An arginine near the end of a helix is the landmark of this site on PqqD, the bacterial peptide chaperone of pyrroloquinoline quinone biosynthesis. It sits beside a glutamate, close to a phenylalanine and a tryptophan, so an antibody Fv approaching it meets both charges and aromatic surface. All structures here are models, and every effect on binding is a computed estimate that no experiment has checked.

The target sequence is: MNNNVGLQRTDIVEIDPTFLFRWEEPQRAYVLLYPEGLVKLNSTAGEILAVVAQTVAVGDLLDNFIAKYNNPDIEDDILTFLEASNERGWVRIKR

The starting Fv is: VH: EVKLHQSGAELVNPGASVKISCKAPGYTFTNYKMEWVKQRPGHGLEWIGEIDLKKGKTNYNEKFKDKATFTADTSSNTAYMQLSSLTSDDSAVYYCAKSREYYWGQGTTVTVSS VL: DIELTQSPSSMYASLGERVTITCKASQDIFNFLNWFQQKPGKSPKTLIYHAEQLADGVPSRFSGSGSGQDYSLIISSLEFEDMGIYYCLQDVKKPYTFGGGTKLELK

Structure prediction before any mutation:
Amino acid sequence: MNNNVGLQRTDIVEIDPTFLFRWEEPQRAYVLLYPEGLVKLNSTAGEILAVVAQTVAVGDLLDNFIAKYNNPDIEDDILTFLEASNERGWVRIKR
Amino acid sequence: EVKLHQSGAELVNPGASVKISCKAPGYTFTNYKMEWVKQRPGHGLEWIGEIDLKKGKTNYNEKFKDKATFTADTSSNTAYMQLSSLTSDDSAVYYCAKSREYYWGQGTTVTVSS
Amino acid sequence: DIELTQSPSSMYASLGERVTITCKASQDIFNFLNWFQQKPGKSPKTLIYHAEQLADGVPSRFSGSGSGQDYSLIISSLEFEDMGIYYCLQDVKKPYTFGGGTKLELK
């Protein structure tokens, strides 16, 4: 049951230490830097990862953005992004 | 510079198996996943699946779950894909690619005799 | 599965022309969208990763744009060596899926 689903609300997420997450003023965007490349983040992705950078429970992150946008329907989108970020190695899960 | 080198072309009988290698020097092999892709004329590009080279975890496209098996040898920076129970539908060019930036191998043509 | 629809399926263009190829996803893919070029008999070559990041060694006339479900590859001024087939790939949700391709030919 819970072993076959992705992220749980109690999971703790953070930026993987192999990446440098920072704001780049010339690009006016958040970026992820790593030895082989760079990712420029769109504004939504940057906002989500800025919260992840504080080391946060998935549930708290979801509640924050659902309240911010007053839209519970964004939950699946945020979970999809976090799962993709974890698969990329951008975000790690502390359990 | 990242260069992926795949094993040579294979001509095989129906029902046989083939193992394709993909050597990936020039980057930290275990920091990435290896993606595997099939290309047939008229069928475009199809993602077969991937192997996480740090964790050893595999993910297969359901279409290829009973066809393909991924392994890797981290000491030689080499990923492998075995294709089993070959049929004519398996005749294709197969590619490996490094995740994130998708540096591609040169391709391995597999021809299953009819 | 996430479907990617490329447009056009084929096109002719003149040298120096601005070329735009589009890729529409069946759902939000959060800029997890990649562009490849493939010439006859060759493996794919990555042009753009993560929607807009220019791959190493790719000429600056190539760029990517888009967000959400709608993405574009742009060639600002077409050159002779740009002929080939262009594919998009989403890598947000498994199984990862490719667009059907866009064949670009010199007029």

Numbering runs sequentially along each chain. Antibody residues are marked VH or VL, and unmarked residues belong to the target. Each mutant is compared with the parent, the best design up to that point.

VH Lys33Ile + VH Arg100Asp + VL Lys94Tyr replaces three basic residues. Both lysines form salt bridges with Glu87, while the arginine, in CDR-H3, lies against Phe19, Tyr34 and Arg88. The predicted effect is strongly negative. No reliable pose emerges. Removing both positive partners of Glu87 is a plausible cause, although the edits cannot be judged separately.

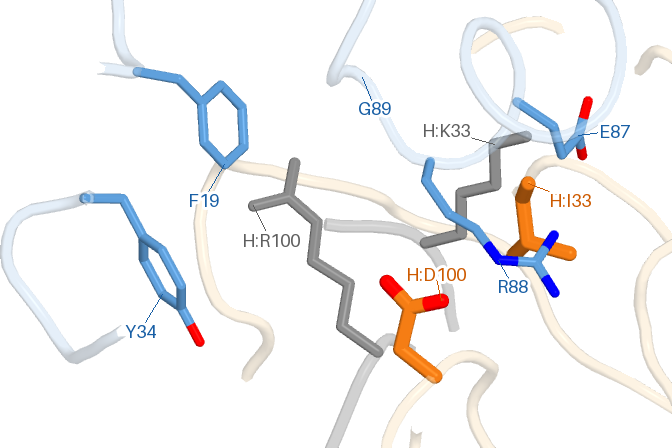
VH Arg100Asp and VH Lys33Ile near Phe19, Tyr34, Glu87 and Arg88, with old side chains gray, new ones orange and target residues blue. Each close-up shows one of several predicted models, with close polar atoms joined by dashes; a bond that most other predictions lack is treated as absent in the text.

VH Glu101Leu alters a CDR-H3 residue that rests against Tyr34 and hydrogen bonds to it. This is predicted to be highly deleterious, and the complex cannot be modeled with confidence. Leucine's side chain cannot accept a hydrogen bond, which may matter in this pose.

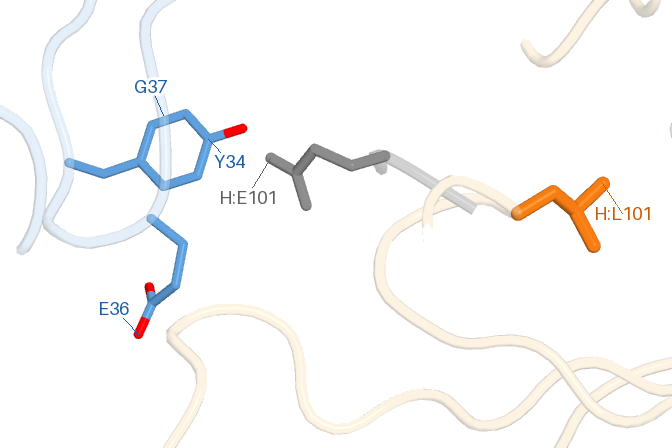
VH Glu101Leu, laid onto the parent's pose, near Tyr34, Glu36 and Gly37.

VL Phe30Pro changes a CDR-L1 ring that covers Asp77, Thr80 and Phe81 on the target helix. Again the predicted effect is strongly negative, with no dependable placement of the Fv. Proline offers much less surface, so the lost aromatic contact is a likely cause.

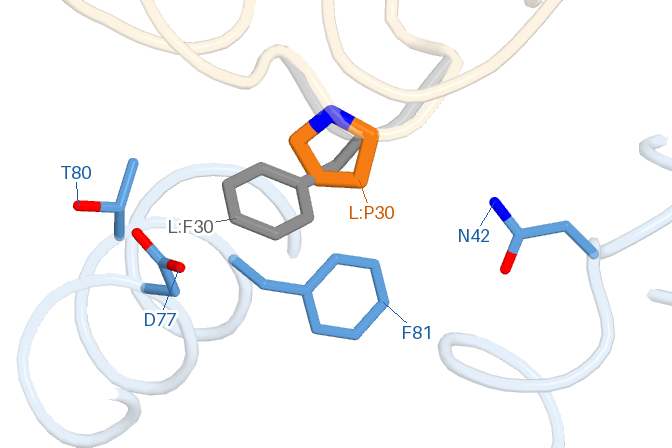
VL Phe30Pro, laid onto the parent's pose, near Asn42, Asp77, Thr80 and Phe81.

VL Phe32Trp enlarges a CDR-L1 side chain nestled among Phe81, Ala84, Arg88 and Trp90. The edit is predicted to be severely deleterious. The model finds no trustworthy arrangement, which suggests that this pocket has little room for an indole.

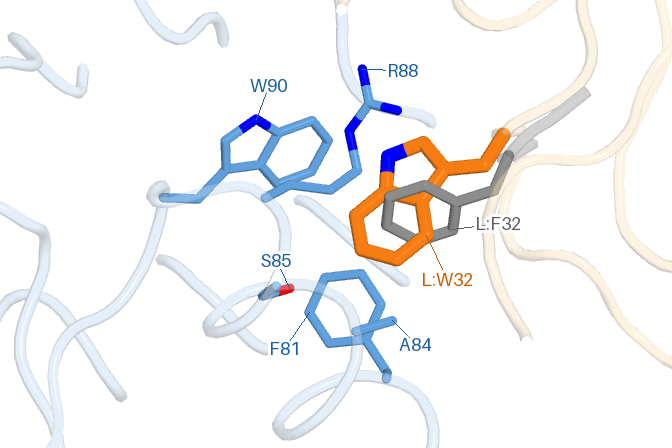
VL Phe32Trp among Phe81, Ala84, Ser85, Arg88 and Trp90.

VL Val92Pro concerns a CDR-L3 residue that only grazes Thr80, Ala84 and Arg88. Its predicted effect is very negative, and the pose becomes uncertain. Such light contacts do not explain the result. Proline may instead distort the loop next to VL Asp91, a partner of Arg88.

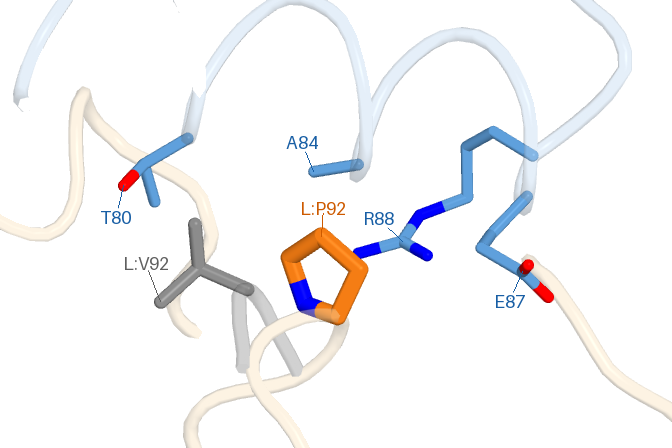
VL Val92Pro, laid onto the parent's pose, near Thr80, Ala84, Glu87 and Arg88.

VH Arg100His + VL Asn31Phe + VL Asp91Ile involves two neighbors of Arg88. VH Arg100 hydrogen bonds to its backbone and VL Asp91 pairs with its charge, while VL Asn31 hydrogen bonds to Asn42. Together the edits are predicted to be strongly deleterious. No credible complex results, and with several polar interactions removed at once, no single edit can be blamed.

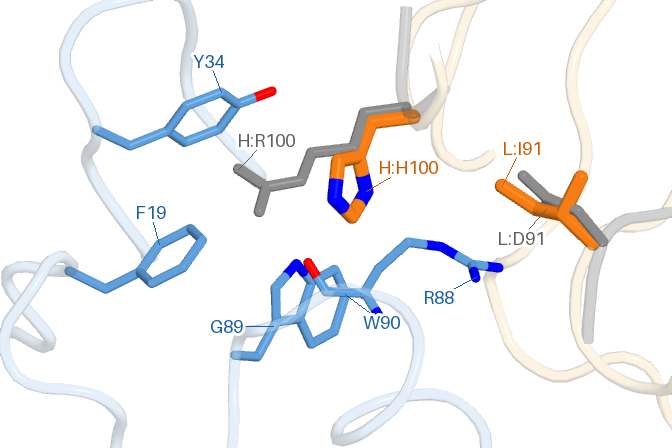
VH Arg100His and VL Asp91Ile, laid onto the parent's pose, near Phe19, Tyr34, Arg88 and Trp90.

VL Asp91Tyr changes that aspartate alone. Besides the salt bridge, the residue presses against Arg88 and hydrogen bonds to it through its own backbone. The predicted effect is sharply negative, leaving no well-defined pose. Tyrosine, like isoleucine, is bulkier and uncharged, so the position probably needs a compact carboxylate facing the guanidinium group.

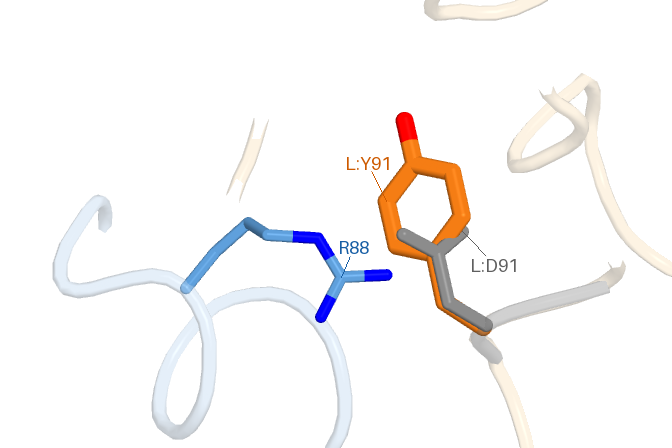
VL Asp91Tyr, laid onto the parent's pose, beside Arg88.

VL Phe30Gly removes the side chain lying across Asp77, Thr80 and Phe81. This too is predicted to be highly deleterious, and the docking is unreliable. Glycine loosens a backbone whereas proline stiffens it, so their shared outcome points to the missing ring.

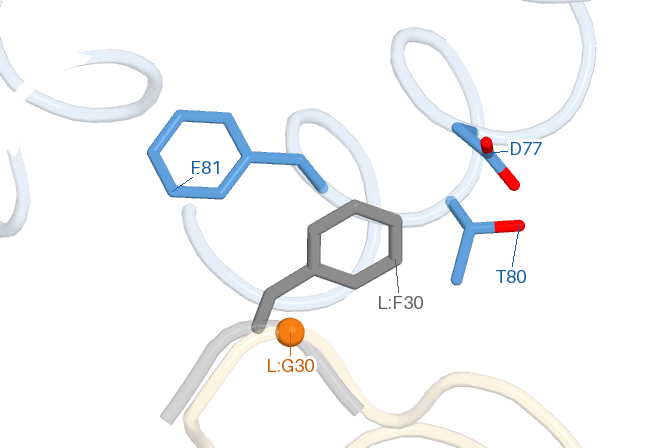
VL Phe30Gly near Asp77, Thr80 and Phe81.

VH Gly56Ala + VH Arg100Pro + VL Gln53Glu spans three loops. The CDR-H2 glycine has no stable target contact, the arginine touches Phe19, Tyr34 and Arg88, and the CDR-L2 glutamine lies on Val39 and Lys40. The combination is predicted to be beneficial, and all three edits pass into the new parent.

The pose shifts. VH Pro100 rests on Arg88, VL Glu53 just brushes Leu38, and VH Ala56 still has no stable contact. Hydrogen bonds form from VH Lys55 to Asn86 and from VL Asp28 to Asn42, and VL Phe30 reaches Thr44. Meanwhile VH Tyr32 leaves Glu36, and VH Lys33 loses its bond to the Glu87 backbone. The gain may come from this reseating as a whole and cannot be assigned to one edit.

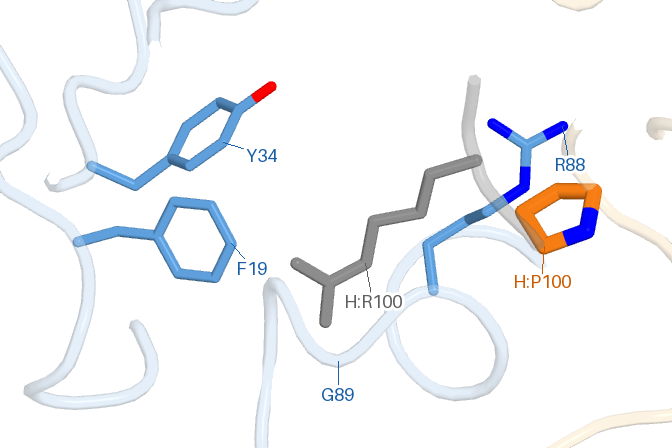
VH Arg100Pro near Phe19, Tyr34, Arg88 and Gly89.

VH Lys57Tyr replaces a CDR-H2 lysine that makes no lasting contact with the target. The predicted effect is positive, and this mutant becomes the parent. The tyrosine lies against Asn2 and hydrogen bonds to Glu87. A rigid ring with a polar tip seems well suited to spanning the target's N-terminal segment and the helix.

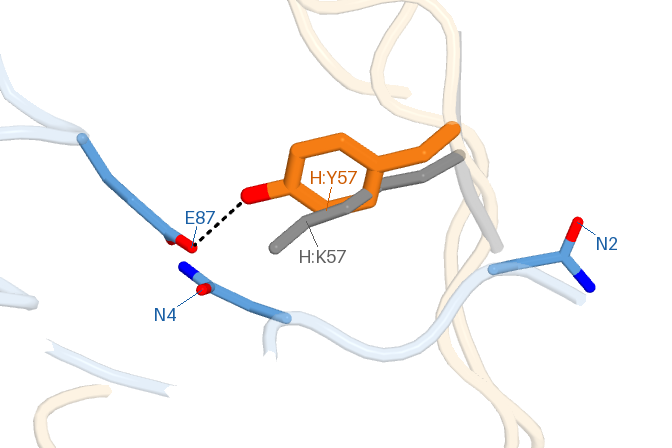
VH Lys57Tyr near Asn2, Asn4 and Glu87.

VL Phe32Met puts a flexible chain in place of the ring among Phe81, Ala84, Arg88 and Trp90. It is predicted to be deleterious. Methionine touches the same residues, but VH Pro100 loses its contact with Arg88 and VL Val92 its contact with Thr80. A flat ring of phenylalanine's size may hold the surrounding interface in register better.

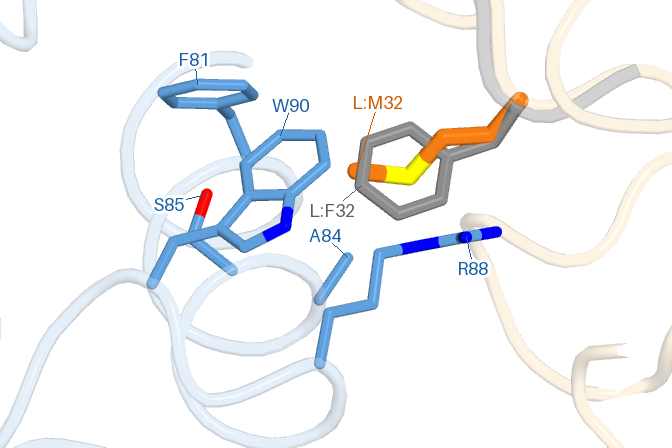
VL Phe32Met among Phe81, Ala84, Ser85, Arg88 and Trp90.

VL Glu52Asp shortens a CDR-L2 side chain that forms a salt bridge with Lys40. The edit is predicted to be neutral, so the parent stays. Aspartate makes no steady contact, while VH Tyr57 gains one with Asn3 and VH Thr58 forms a backbone hydrogen bond with Asn2. Either the bridge contributes little or these gains offset its loss.

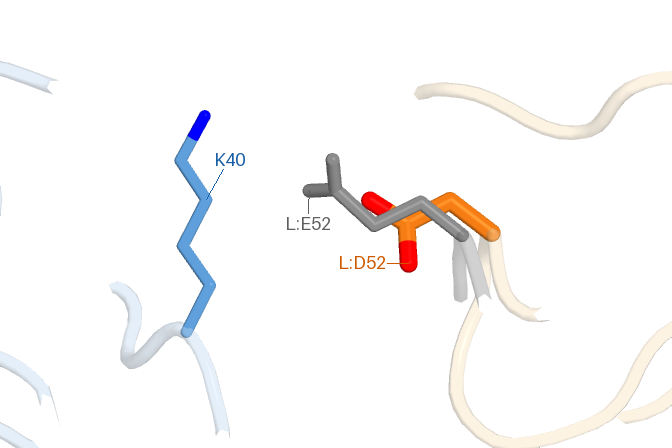
VL Glu52Asp near Lys40.

VL Glu53Gln restores the original residue where the glutamate only skims Leu38. The predicted effect is negligible, and the glutamate is retained. Glutamine makes the same faint contact. Charge here seems unimportant, which suggests that the earlier triple mutant owed little to this position.

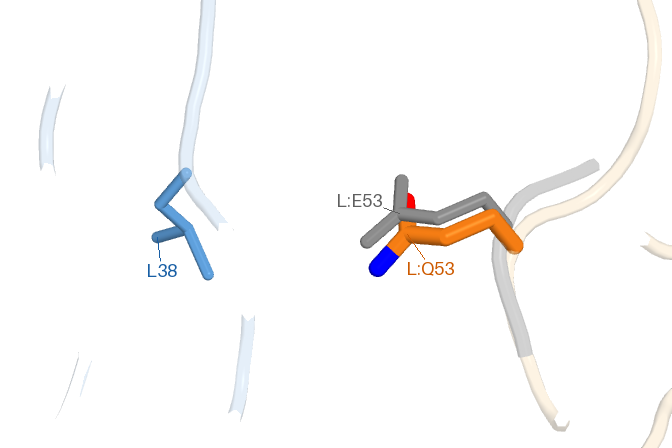
VL Glu53Gln near Leu38.

VL Lys93His alters a CDR-L3 lysine that runs along Thr80 to a salt bridge with Asp76. The predicted effect is negative. Histidine keeps the Thr80 contact but not the bridge, and VL Val92 slips off Thr80, although VH Tyr57 gains Asn3. A shorter, mostly uncharged side chain is probably a poor partner for Asp76.

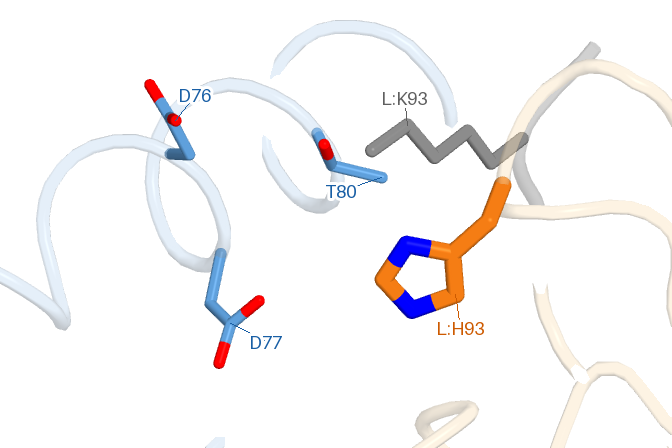
VL Lys93His near Asp76, Asp77 and Thr80.

VH Thr58His + VL Asp28Thr + VL Asn31Arg changes a threonine hydrogen bonded to Asn2, an aspartate hydrogen bonded to Asn42, and an asparagine in slight contact with Lys40, Leu41 and Asn42. The set is predicted to be deleterious. VH His58 now touches Met1 and VL Thr28 touches Asp77, while VL Arg31 lies along Leu41 and Asn42 and bonds to the Lys40 backbone. These contacts apparently fail to repay the lost hydrogen bonds, though each edit's share is unknown.

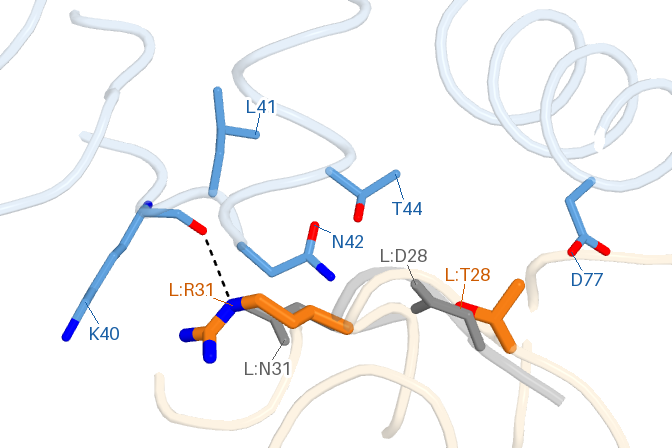
VL Asn31Arg and VL Asp28Thr near Lys40, Leu41, Asn42, Thr44 and Asp77.

VL Phe32Tyr adds a hydroxyl to the ring enclosed by Phe81, Ala84, Arg88 and Trp90. This is predicted to be strongly deleterious. Yet tyrosine keeps those neighbors and hydrogen bonds to Ser85, including its backbone, while VL Gln27 gains a bond to Asp77 and VH Tyr57 a contact with Asn3. The contacts alone do not account for the result. Burying a hydroxyl may cost more than its bonds return, and alongside tryptophan and methionine it suggests a pocket closely matched to phenylalanine.

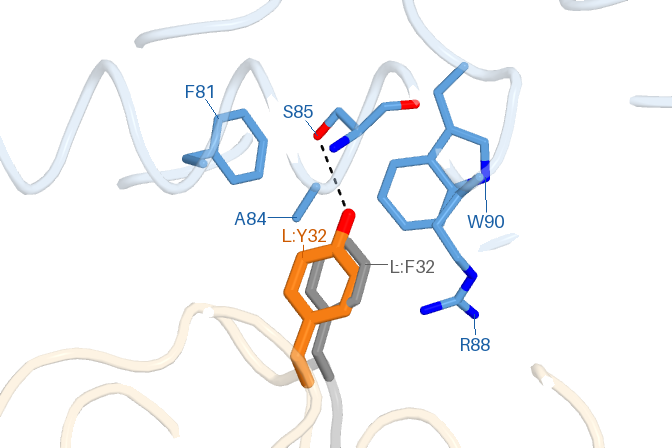
VL Phe32Tyr among Phe81, Ala84, Ser85, Arg88 and Trp90.

The best design overall is VH Gly56Ala + VH Lys57Tyr + VH Arg100Pro + VL Gln53Glu. It has a confidently modeled interface and is predicted to be a large improvement on the starting Fv.

Its sequence is: VH: EVKLHQSGAELVNPGASVKISCKAPGYTFTNYKMEWVKQRPGHGLEWIGEIDLKKAYTNYNEKFKDKATFTADTSSNTAYMQLSSLTSDDSAVYYCAKSPEYYWGQGTTVTVSS VL: DIELTQSPSSMYASLGERVTITCKASQDIFNFLNWFQQKPGKSPKTLIYHAEELADGVPSRFSGSGSGQDYSLIISSLEFEDMGIYYCLQDVKKPYTFGGGTKLELK

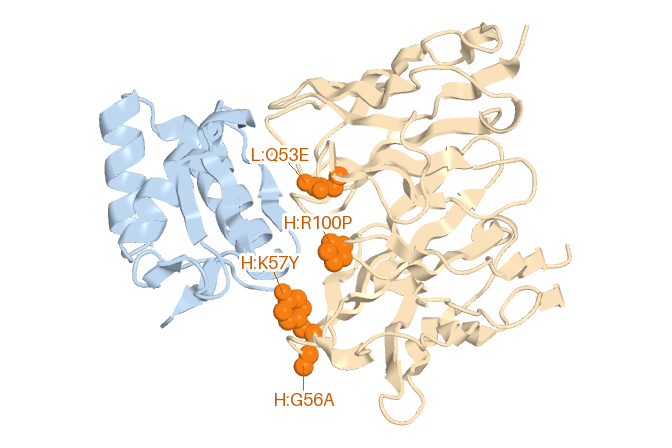
The whole final complex, with the target pale blue, the Fv pale orange and side chains that differ from the start as orange spheres.

For this target, the predictions favor an aromatic core bordered by complementary charges. VL Phe32 fills the pocket of Phe81, Ala84, Arg88 and Trp90, and VL Phe30 covers Thr44, Ala45, Asp77 and Phe81. Arg88 is best met by an aspartate at VL 91, with VH Pro100 alongside, and Asp76 by a long cation at VL 93. Glu87 is surrounded by VH Lys33, VL Lys94, VL Tyr96 and VH Tyr57, the only edit predicted to help on its own. Hydrogen bonds to Asn2, Asn42 and Asn86 complete the rim, while VL 52 and VL 53 tolerate conservative changes.

The predictions argue against shrinking VL Phe30, making VL Phe32 larger, more polar or more flexible, placing proline at VL 92, and removing the charged partners of Arg88, Asp76 or Glu87. Leucine at VH 101 is also disfavored, at least in the starting pose. In these models, added contacts are no guarantee of improvement unless the side chain also suits its surroundings in shape and charge.